Biochemist: The target is a putative transcriptional regulator from Nonomuraea.

Target sequence: MSSDQPEPVVPRWTFLTHHARVLLEIARDPEARVRDVAAGIGITERTVQTIVKDLHEAGYLTRERIGRRNHYKLNPDQHFRYPTEADMPVRRLIDMFAERDLHNSP

Starting nanobody, numbered sequentially along the chain: QVQLQESGGGLVQAGGSLRLSCAASGSFSYPYAMGWYRQAPGKQRELVAVIAFEVTKYADSVKGRFTISRDNAKNTVYLQMDSLRPEDTAVYYCNAYSPKYKEESYWGQGTQVTVSS

Predicted structure:
């Protein structure tokens, strides 16, 4: 840290990776702009684009052009990658946050 | 602005079925969650069913009788109402919510469902 102002304090570790956070943002808005995903998570646009590329190459999403807008299509049936959870689809992660969101709906 | 158009309401005998539809149009292309609420005369509006992704939530009074489903390609949500009872009589309202418009919730004008004994 080099500046005259400290950065906001972040935890030394968190349970979710930024890959998970980007996937969840796209699940909530399949037309999400890279700029808005980056701002919402607090990471750079370059990092978001790298993560989107990783998610695409692993088969978790594709991007389509619909009219003048890009649209992401998720593949939530694709499984987690690490051996301890590889028997589960990432839909389980998405649904956990959808349940929270529906609890708060009007 | 987003417009929600309900259809499928009407008069039905107790034990019968109805299927409500709600289509979203306008600038609201991909609502995160859609659902149905109802309001009977003299009562508060209450949740009937809501869906986001594969997650659904139902009022206890309709579980096992009503099924919510969604066709994302058509931006349309459906409510299949089976084993209808006179107490299901109400105006049914479609609702849509998206984090993109997170301080806004959109409502249809409502469709009357009347269940006679």
């Amino acid at each position: 840290m080099s500046s005259d102002q400290p950065e906001p304090v972040v935890p030394r570790w968190t349970f979710l990776t930024h890959h998970a956070r980007v996937l969840l943002e796209i699940a909530r808005d399949p037309e999400a702009r890279v700029r808005d995903v980056a701002a919402g998570i607090g990471i750079t646009e370059r990092t978001v684009q790298t993560i989107v590329k990783d998610l695409h190459e692993a088969g978790y999403l594709t991007r389509e052009r619909i009219g003048r807008r890009n649209h992401y299509k998720l593949n939530p049936d694709q499984h987690f990658r690490y051996p301890t959870e590889a028997d589960m689809p990432v839909r389980r992660l998405i649904d956990m946050f959808a349940e929270r969101d529906l609890h708060n709906s009007p | 602005q987003v417009q929600l158009q309900e259809s499928g309401g009407g008069l039905v005998q107790a034990g019968g079925s109805l299927r409500l539809s709600c289509a979203a149009s306008g600038s609201f292309s991909y609502p995160y969650a859609m659902g149905w609420y109802r309001q009977a005369p003299g009562k508060q509006r209450e949740l009937v069913a809501v869906i986001a992704f594969e997650v659904t939530k139902y009022a206890d009074s309709v579980k096992g009788r009503f099924t919510i489903s969604r066709d994302n390609a058509k931006n349309t949500v459906y409510l299949q109402m089976d084993s209808l009872r006179p107490e299901d009589t109400a105006v049914y309202y479609c609702n849509a919510y998206s984090p993109k418009y997170k301080e806004e919730s959109y409502w249809g004008q409502g469709t009357q469902v009347t269940v006679s004994s």

Structural biologist: The structures and changes in binding discussed here are all predictions, not measurements.

Biochemist: The first step is I51P, in the binder's CDR2, where isoleucine just grazes target L102. What happens?

Structural biologist: Predicted binding is reduced, and no reliable pose emerges. Proline removes a backbone hydrogen-bond donor and may distort the strand leading into the loop.

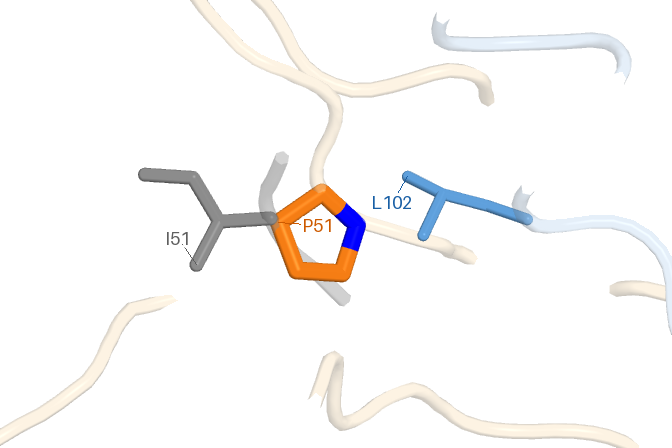
I51P near target L102, with the old side chain gray, the new one orange and target residues blue. These views use one predicted model apiece and draw its polar contacts as dashes; the description keeps to bonds found in a majority of the models.

Biochemist: Next door, binder V50 rests against target L102. What does V50F do?

Structural biologist: It reduces predicted binding and leaves the binder's placement uncertain. The ring may be too bulky for the space valine fills.

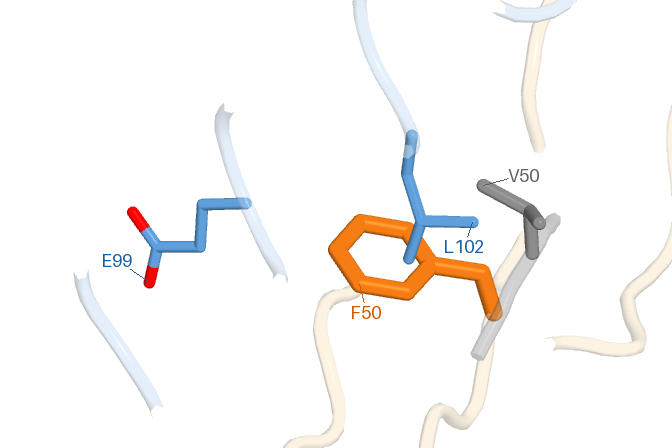
V50F with target E99 and L102.

Biochemist: In CDR1, Y32 touches target R28, A98 and D101, hydrogen-bonding to the last. How does Y32F fare?

Structural biologist: Predicted binding is reduced, with no dependable pose. Only the hydroxyl is removed, which suggests that its hydrogen bond matters.

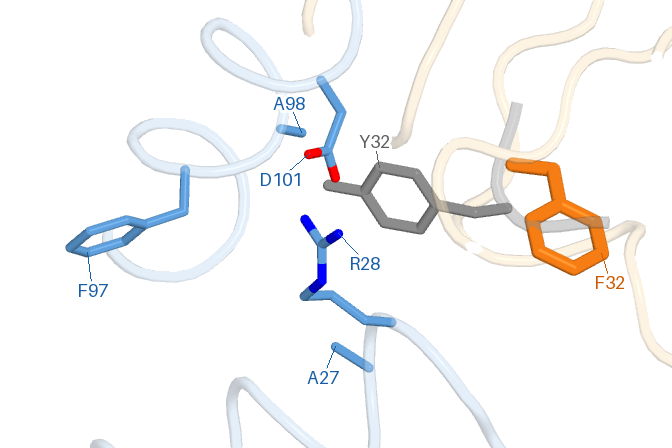
Y32F with target R28, A98 and D101.

Biochemist: In CDR3, P99 lies against target R28. What about P99I?

Structural biologist: Predicted binding is essentially unchanged. Isoleucine meets the same arginine and finds no new partner, so the starting design remains the parent sequence.

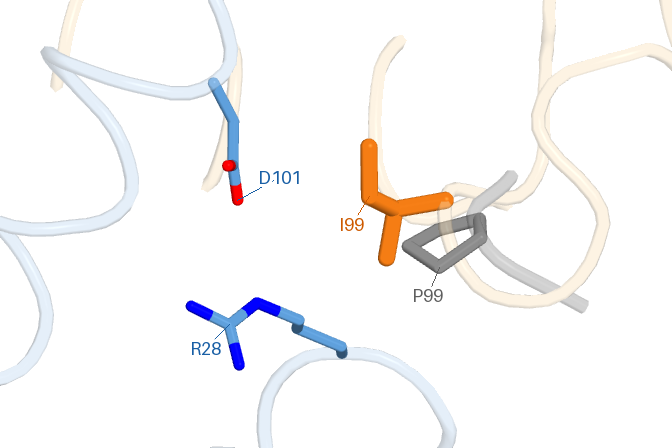
P99I with target R28 and D101.

Biochemist: Its CDR3 neighbour S98 has no consistent contact with the target. What comes of S98K?

Structural biologist: Predicted binding is improved. The pose shifts, and lysine forms salt bridges with target D29 and E31, probably because it has the length and positive charge to engage this acidic loop. S98K enters the parent sequence.

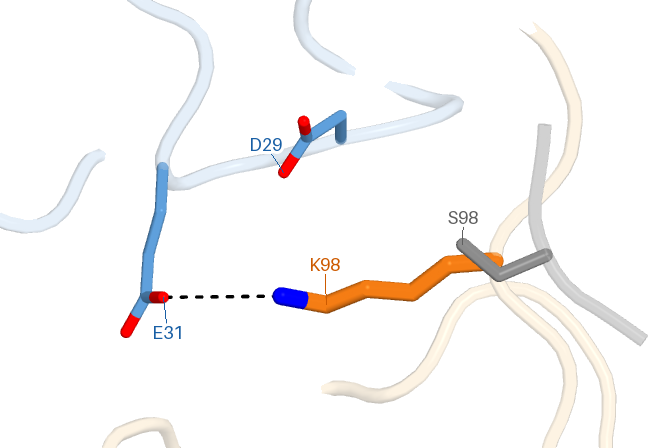
S98K with target D29 and E31.

Biochemist: Binder Y32 still touches target R28 and hydrogen-bonds to D101. And Y32S?

Structural biologist: That substitution reduces predicted binding, and the complex cannot be placed with confidence. Serine has a hydroxyl too, but presumably cannot hold it far enough out or replace the ring's surface.

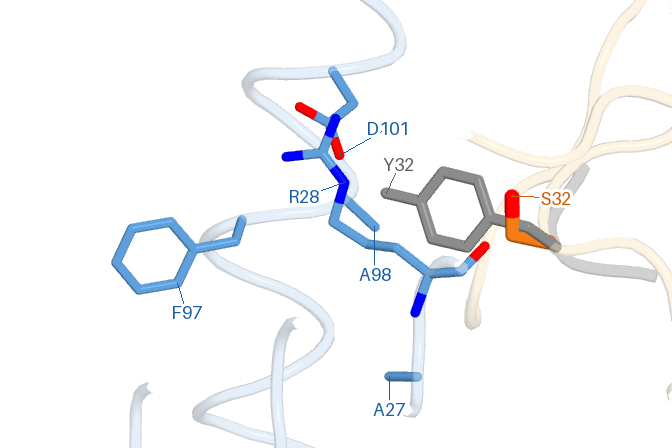
Y32S laid onto the earlier design's pose, with target R28, A98 and D101.

Biochemist: A52, in CDR2, sits against target L102. What follows from A52G?

Structural biologist: Predicted binding is sharply reduced, with no trustworthy pose. Glycine gives up a methyl group's contact with the leucine and may also loosen the loop.

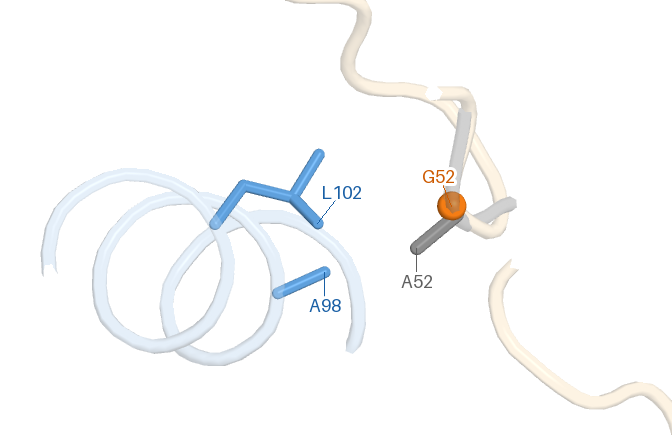
A52G laid onto the earlier design's pose, with target A98 and L102.

Biochemist: S27, in CDR1, only brushes target E31 and H71. Does S27G matter?

Structural biologist: It leaves predicted binding about unchanged. Glycine still skims target E31, and binder Y32 picks up target A27. The serine seems to contribute little, and the parent sequence stays as it is.

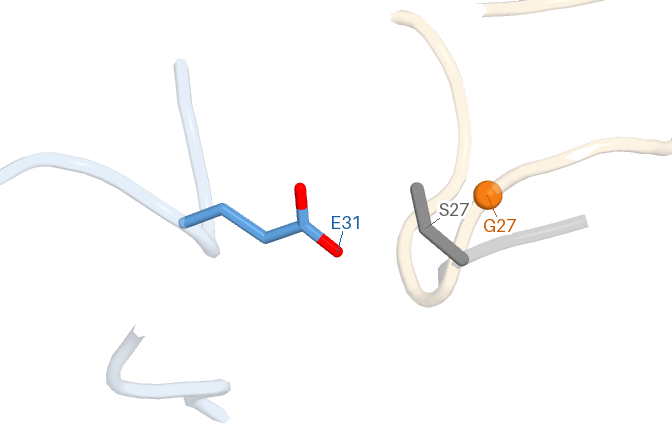
S27G with target E31.

Biochemist: Back at binder Y32, with its contacts to target R28 and D101, what does Y32V do?

Structural biologist: Predicted binding is greatly reduced, and no convincing pose appears. Valine has neither ring nor hydroxyl, and the position seems to use both.

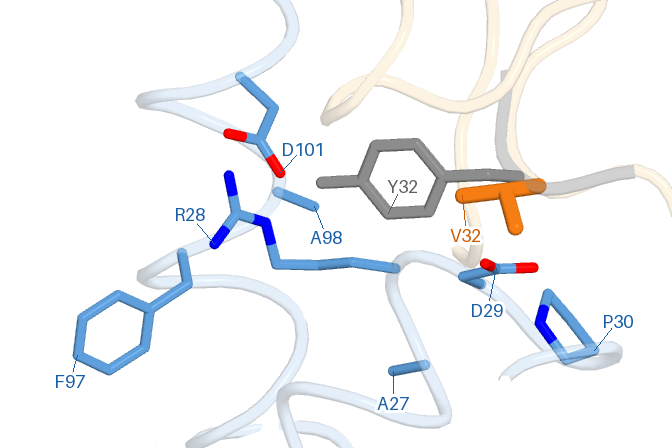
Y32V with target A27, R28, A98 and D101.

Biochemist: F28, in CDR1, leans on target E31 and H71. How about F28I?

Structural biologist: Predicted binding is effectively unchanged. Isoleucine keeps target H71 and trades E31 for I66, so another hydrophobic side chain can apparently serve. The parent sequence keeps phenylalanine.

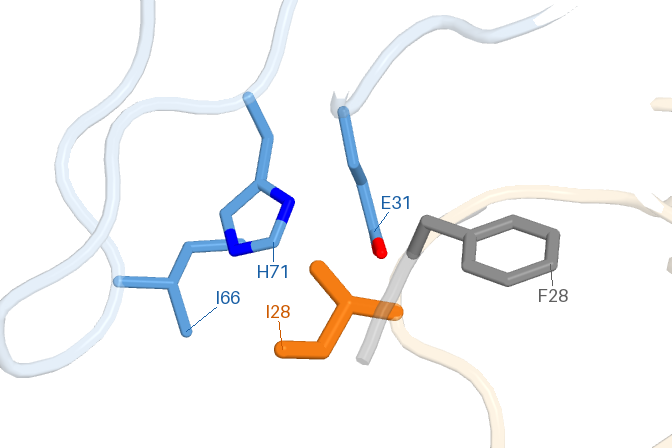
F28I with target E31, I66 and H71.

Biochemist: F53, in CDR2, nestles against target A27 and I94. What happens with F53E?

Structural biologist: Predicted binding comes out about unchanged, and the substitution is not kept. Glutamate contacts target I94 and A98, though close to the like-charged D95. Elsewhere, binder S29 gains a backbone hydrogen bond to target E31, and binder Y37 meets target P106, which may offset losing the ring.

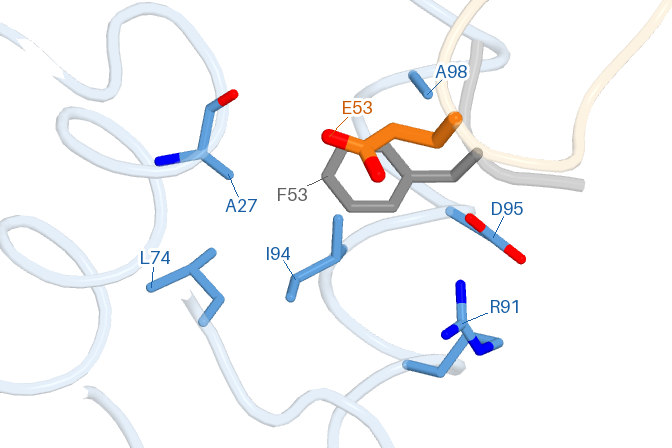
F53E with target A27, I94, D95 and A98.

Biochemist: Binder P99 still contacts only target R28. What does P99L give?

Structural biologist: Improved predicted binding, so it joins the parent sequence. Leucine touches target R28, A98 and D101, and its backbone hydrogen-bonds to that of R28. Binder Y32 leaves target R28 and D101 and, with binder S29 and P31, settles against target P30. Replacing proline frees a backbone NH, but isoleucine does that too with no gain in the earlier parent sequence, so the wider rearrangement may matter.

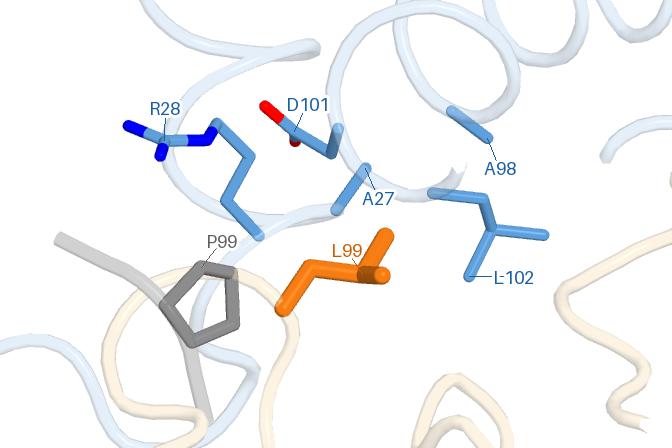
P99L with target R28, A98 and D101.

Biochemist: Binder F53 now touches target A27, L74 and I94. And F53L?

Structural biologist: Predicted binding is steeply reduced, without a reliable pose. Hydrophobicity alone seems insufficient, although the contacts do not explain why glutamate is tolerated earlier and leucine is not here.

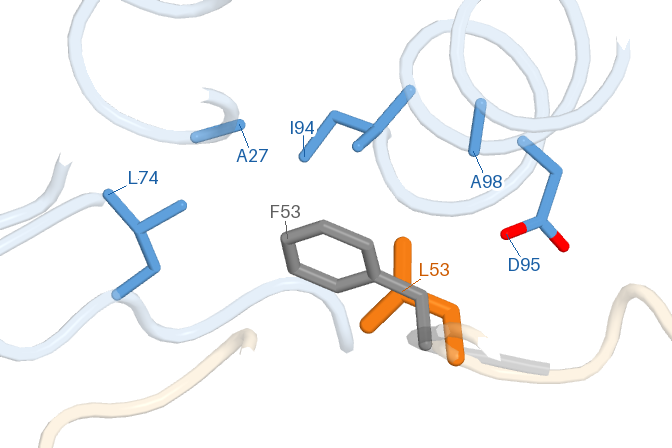
F53L with target A27, L74 and I94.

Biochemist: Binder L99 has its backbone bond to target R28 and lies against R28, A98 and D101. What is the effect of L99M?

Structural biologist: It reduces predicted binding. Methionine retains only target D101. Binder Y32 moves to target A27 and R28, and binder F28 reaches target I66, but the CDR1 contacts with target P30 disappear. The more flexible methionine may fail to support the arrangement seen with leucine.

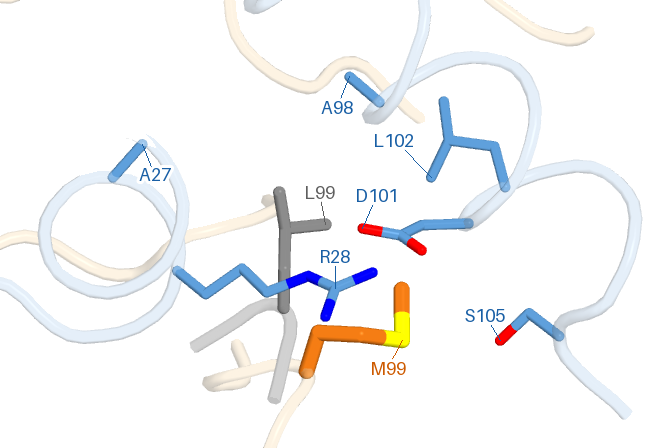
L99M with target R28, A98 and D101.

Biochemist: In CDR2, E54 makes a salt bridge with target R91 and a backbone hydrogen bond to target D95. What about E54S?

Structural biologist: Predicted binding is improved, and E54S is carried forward. Serine loses the salt bridge but keeps the backbone bond and adds a side-chain hydrogen bond to target D95. A small neutral donor probably suits that aspartate better than another acid does. Binder Y32 also meets target L74 and bonds to its backbone, while binder F53 reaches target P76, though binder P31 lets go of target P30.

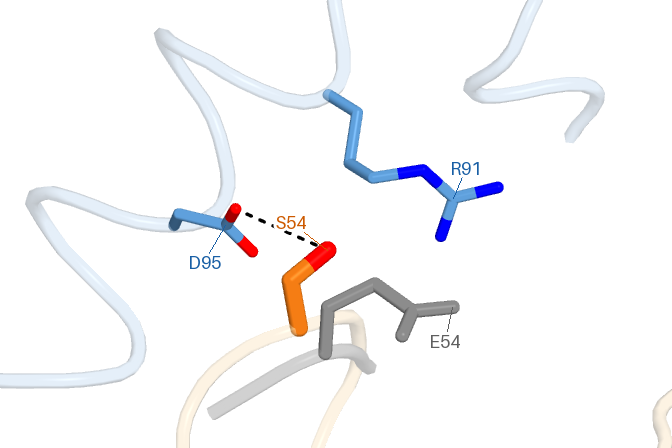
E54S with target R91 and D95.

Biochemist: Binder L99 now touches target L102 as well as R28, A98 and D101. How does L99S turn out?

Structural biologist: Predicted binding is roughly unchanged. Serine touches only target D29, and CDR1 loses its hydrogen bonds to target H71 and L74. However, binder F28, Y30 and Y32 gain target R63, K73 and R28 respectively, which may compensate. Leucine stays in the parent sequence.

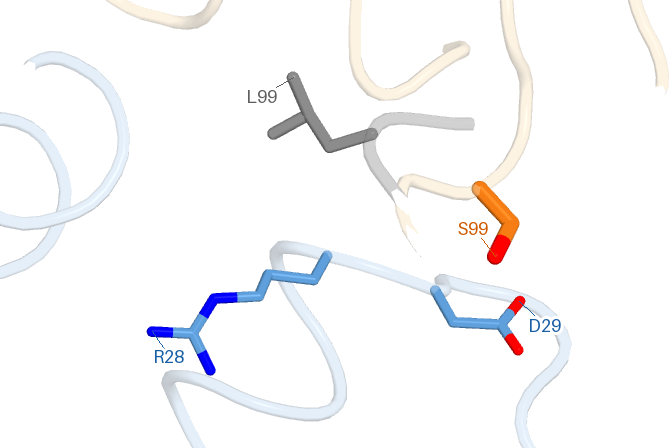
L99S, with the old binder laid onto the new pose, beside target R28 and D29.

Biochemist: Binder F53 sits among target A27, L74, P76 and I94. What does F53D do?

Structural biologist: Predicted binding is greatly reduced. Aspartate forms a salt bridge with target R91, but leaves the hydrophobic patch and lies near the negative D95. Binder Y32 and S54 also lose hydrogen bonds with target L74 and D95 respectively. Those costs probably outweigh the new charge pair.

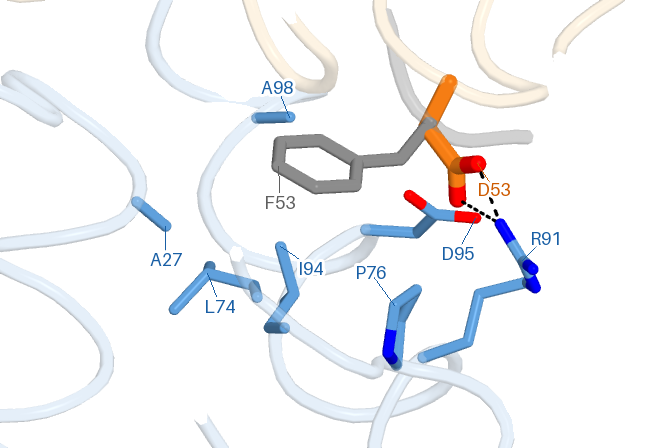
F53D with target A27, L74, P76, R91, I94 and D95.

Biochemist: And F53I, replacing the same ring on that patch?

Structural biologist: This substitution sharply reduces predicted binding. Isoleucine contacts target P76, R91 and I94 but misses A27 and L74, and binder Y32 loses its hold on target L74. The shorter, branched side chain seems unable to span the patch.

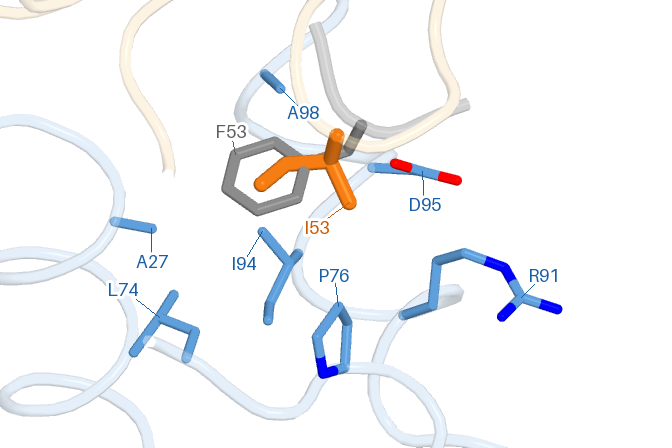
F53I with target A27, L74, P76, R91 and I94.

Biochemist: In CDR3, K100 forms a salt bridge with target E25, touches R28 and D29, and bonds backbone to backbone with R28. What happens with K100Q?

Structural biologist: Predicted binding is reduced. Glutamine keeps the backbone bond and adds a hydrogen bond to target R28, but the salt bridge goes, as do the CDR1 bonds to target H71 and L74. The positive charge likely matters here.

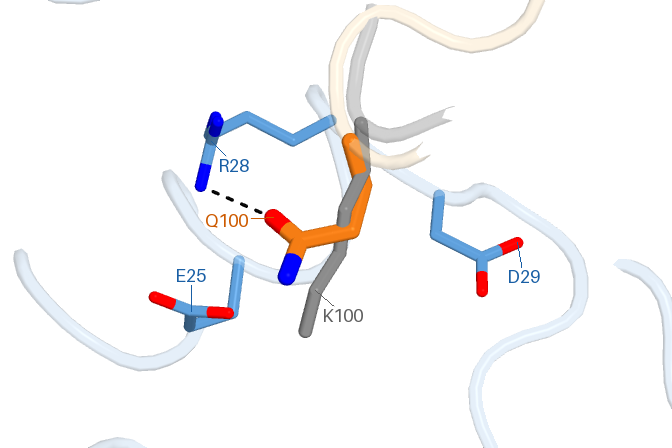
K100Q with target E25, R28 and D29.

Biochemist: Which design is best overall?

Structural biologist: The one carrying S98K, P99L and E54S. Its predicted binding is greatly improved over the start, with moderate confidence in the modelled interface.

Final sequence: QVQLQESGGGLVQAGGSLRLSCAASGSFSYPYAMGWYRQAPGKQRELVAVIAFSVTKYADSVKGRFTISRDNAKNTVYLQMDSLRPEDTAVYYCNAYKLKYKEESYWGQGTQVTVSS

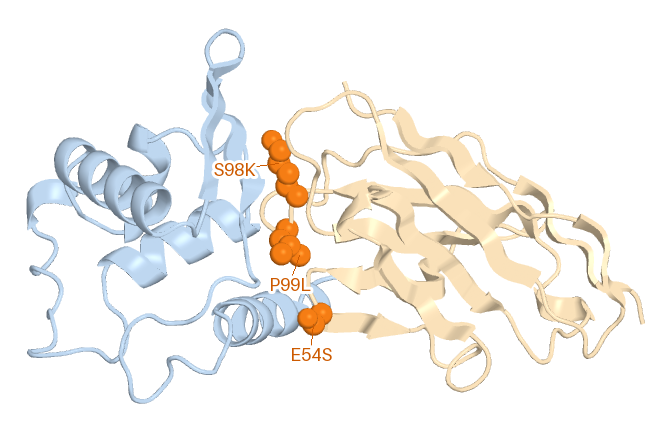
The whole final complex, with the target pale blue, the binder pale orange and side chains that differ from the start as orange spheres.

Biochemist: So what does this target want from a binder?

Structural biologist: In CDR3, the predictions favor positive charges at 98 and 100, facing target E25, D29 and E31. Between them, leucine at 99 improves on proline, although serine does about as well.

In CDR2, they favor compact hydrophobic side chains, V50 and A52, against target L102, and a small hydrogen-bond donor at 54 for target D95. Phenylalanine at 53 covers target A27, L74, P76 and I94; only glutamate matches it, in an earlier parent sequence and with other contacts changing.

In CDR1, they favor tyrosine at 32, whose ring and hydroxyl end up engaging target A27, P30 and L74, though its replacements all precede that arrangement. Binder position 28 accepts phenylalanine or isoleucine against target H71.

On the binder, the predictions argue against phenylalanine at 50, proline at 51, methionine at 99, glutamine at 100, and phenylalanine or serine at 32. The largest predicted losses come from valine at 32, glycine at 52, and leucine, isoleucine or aspartate at 53.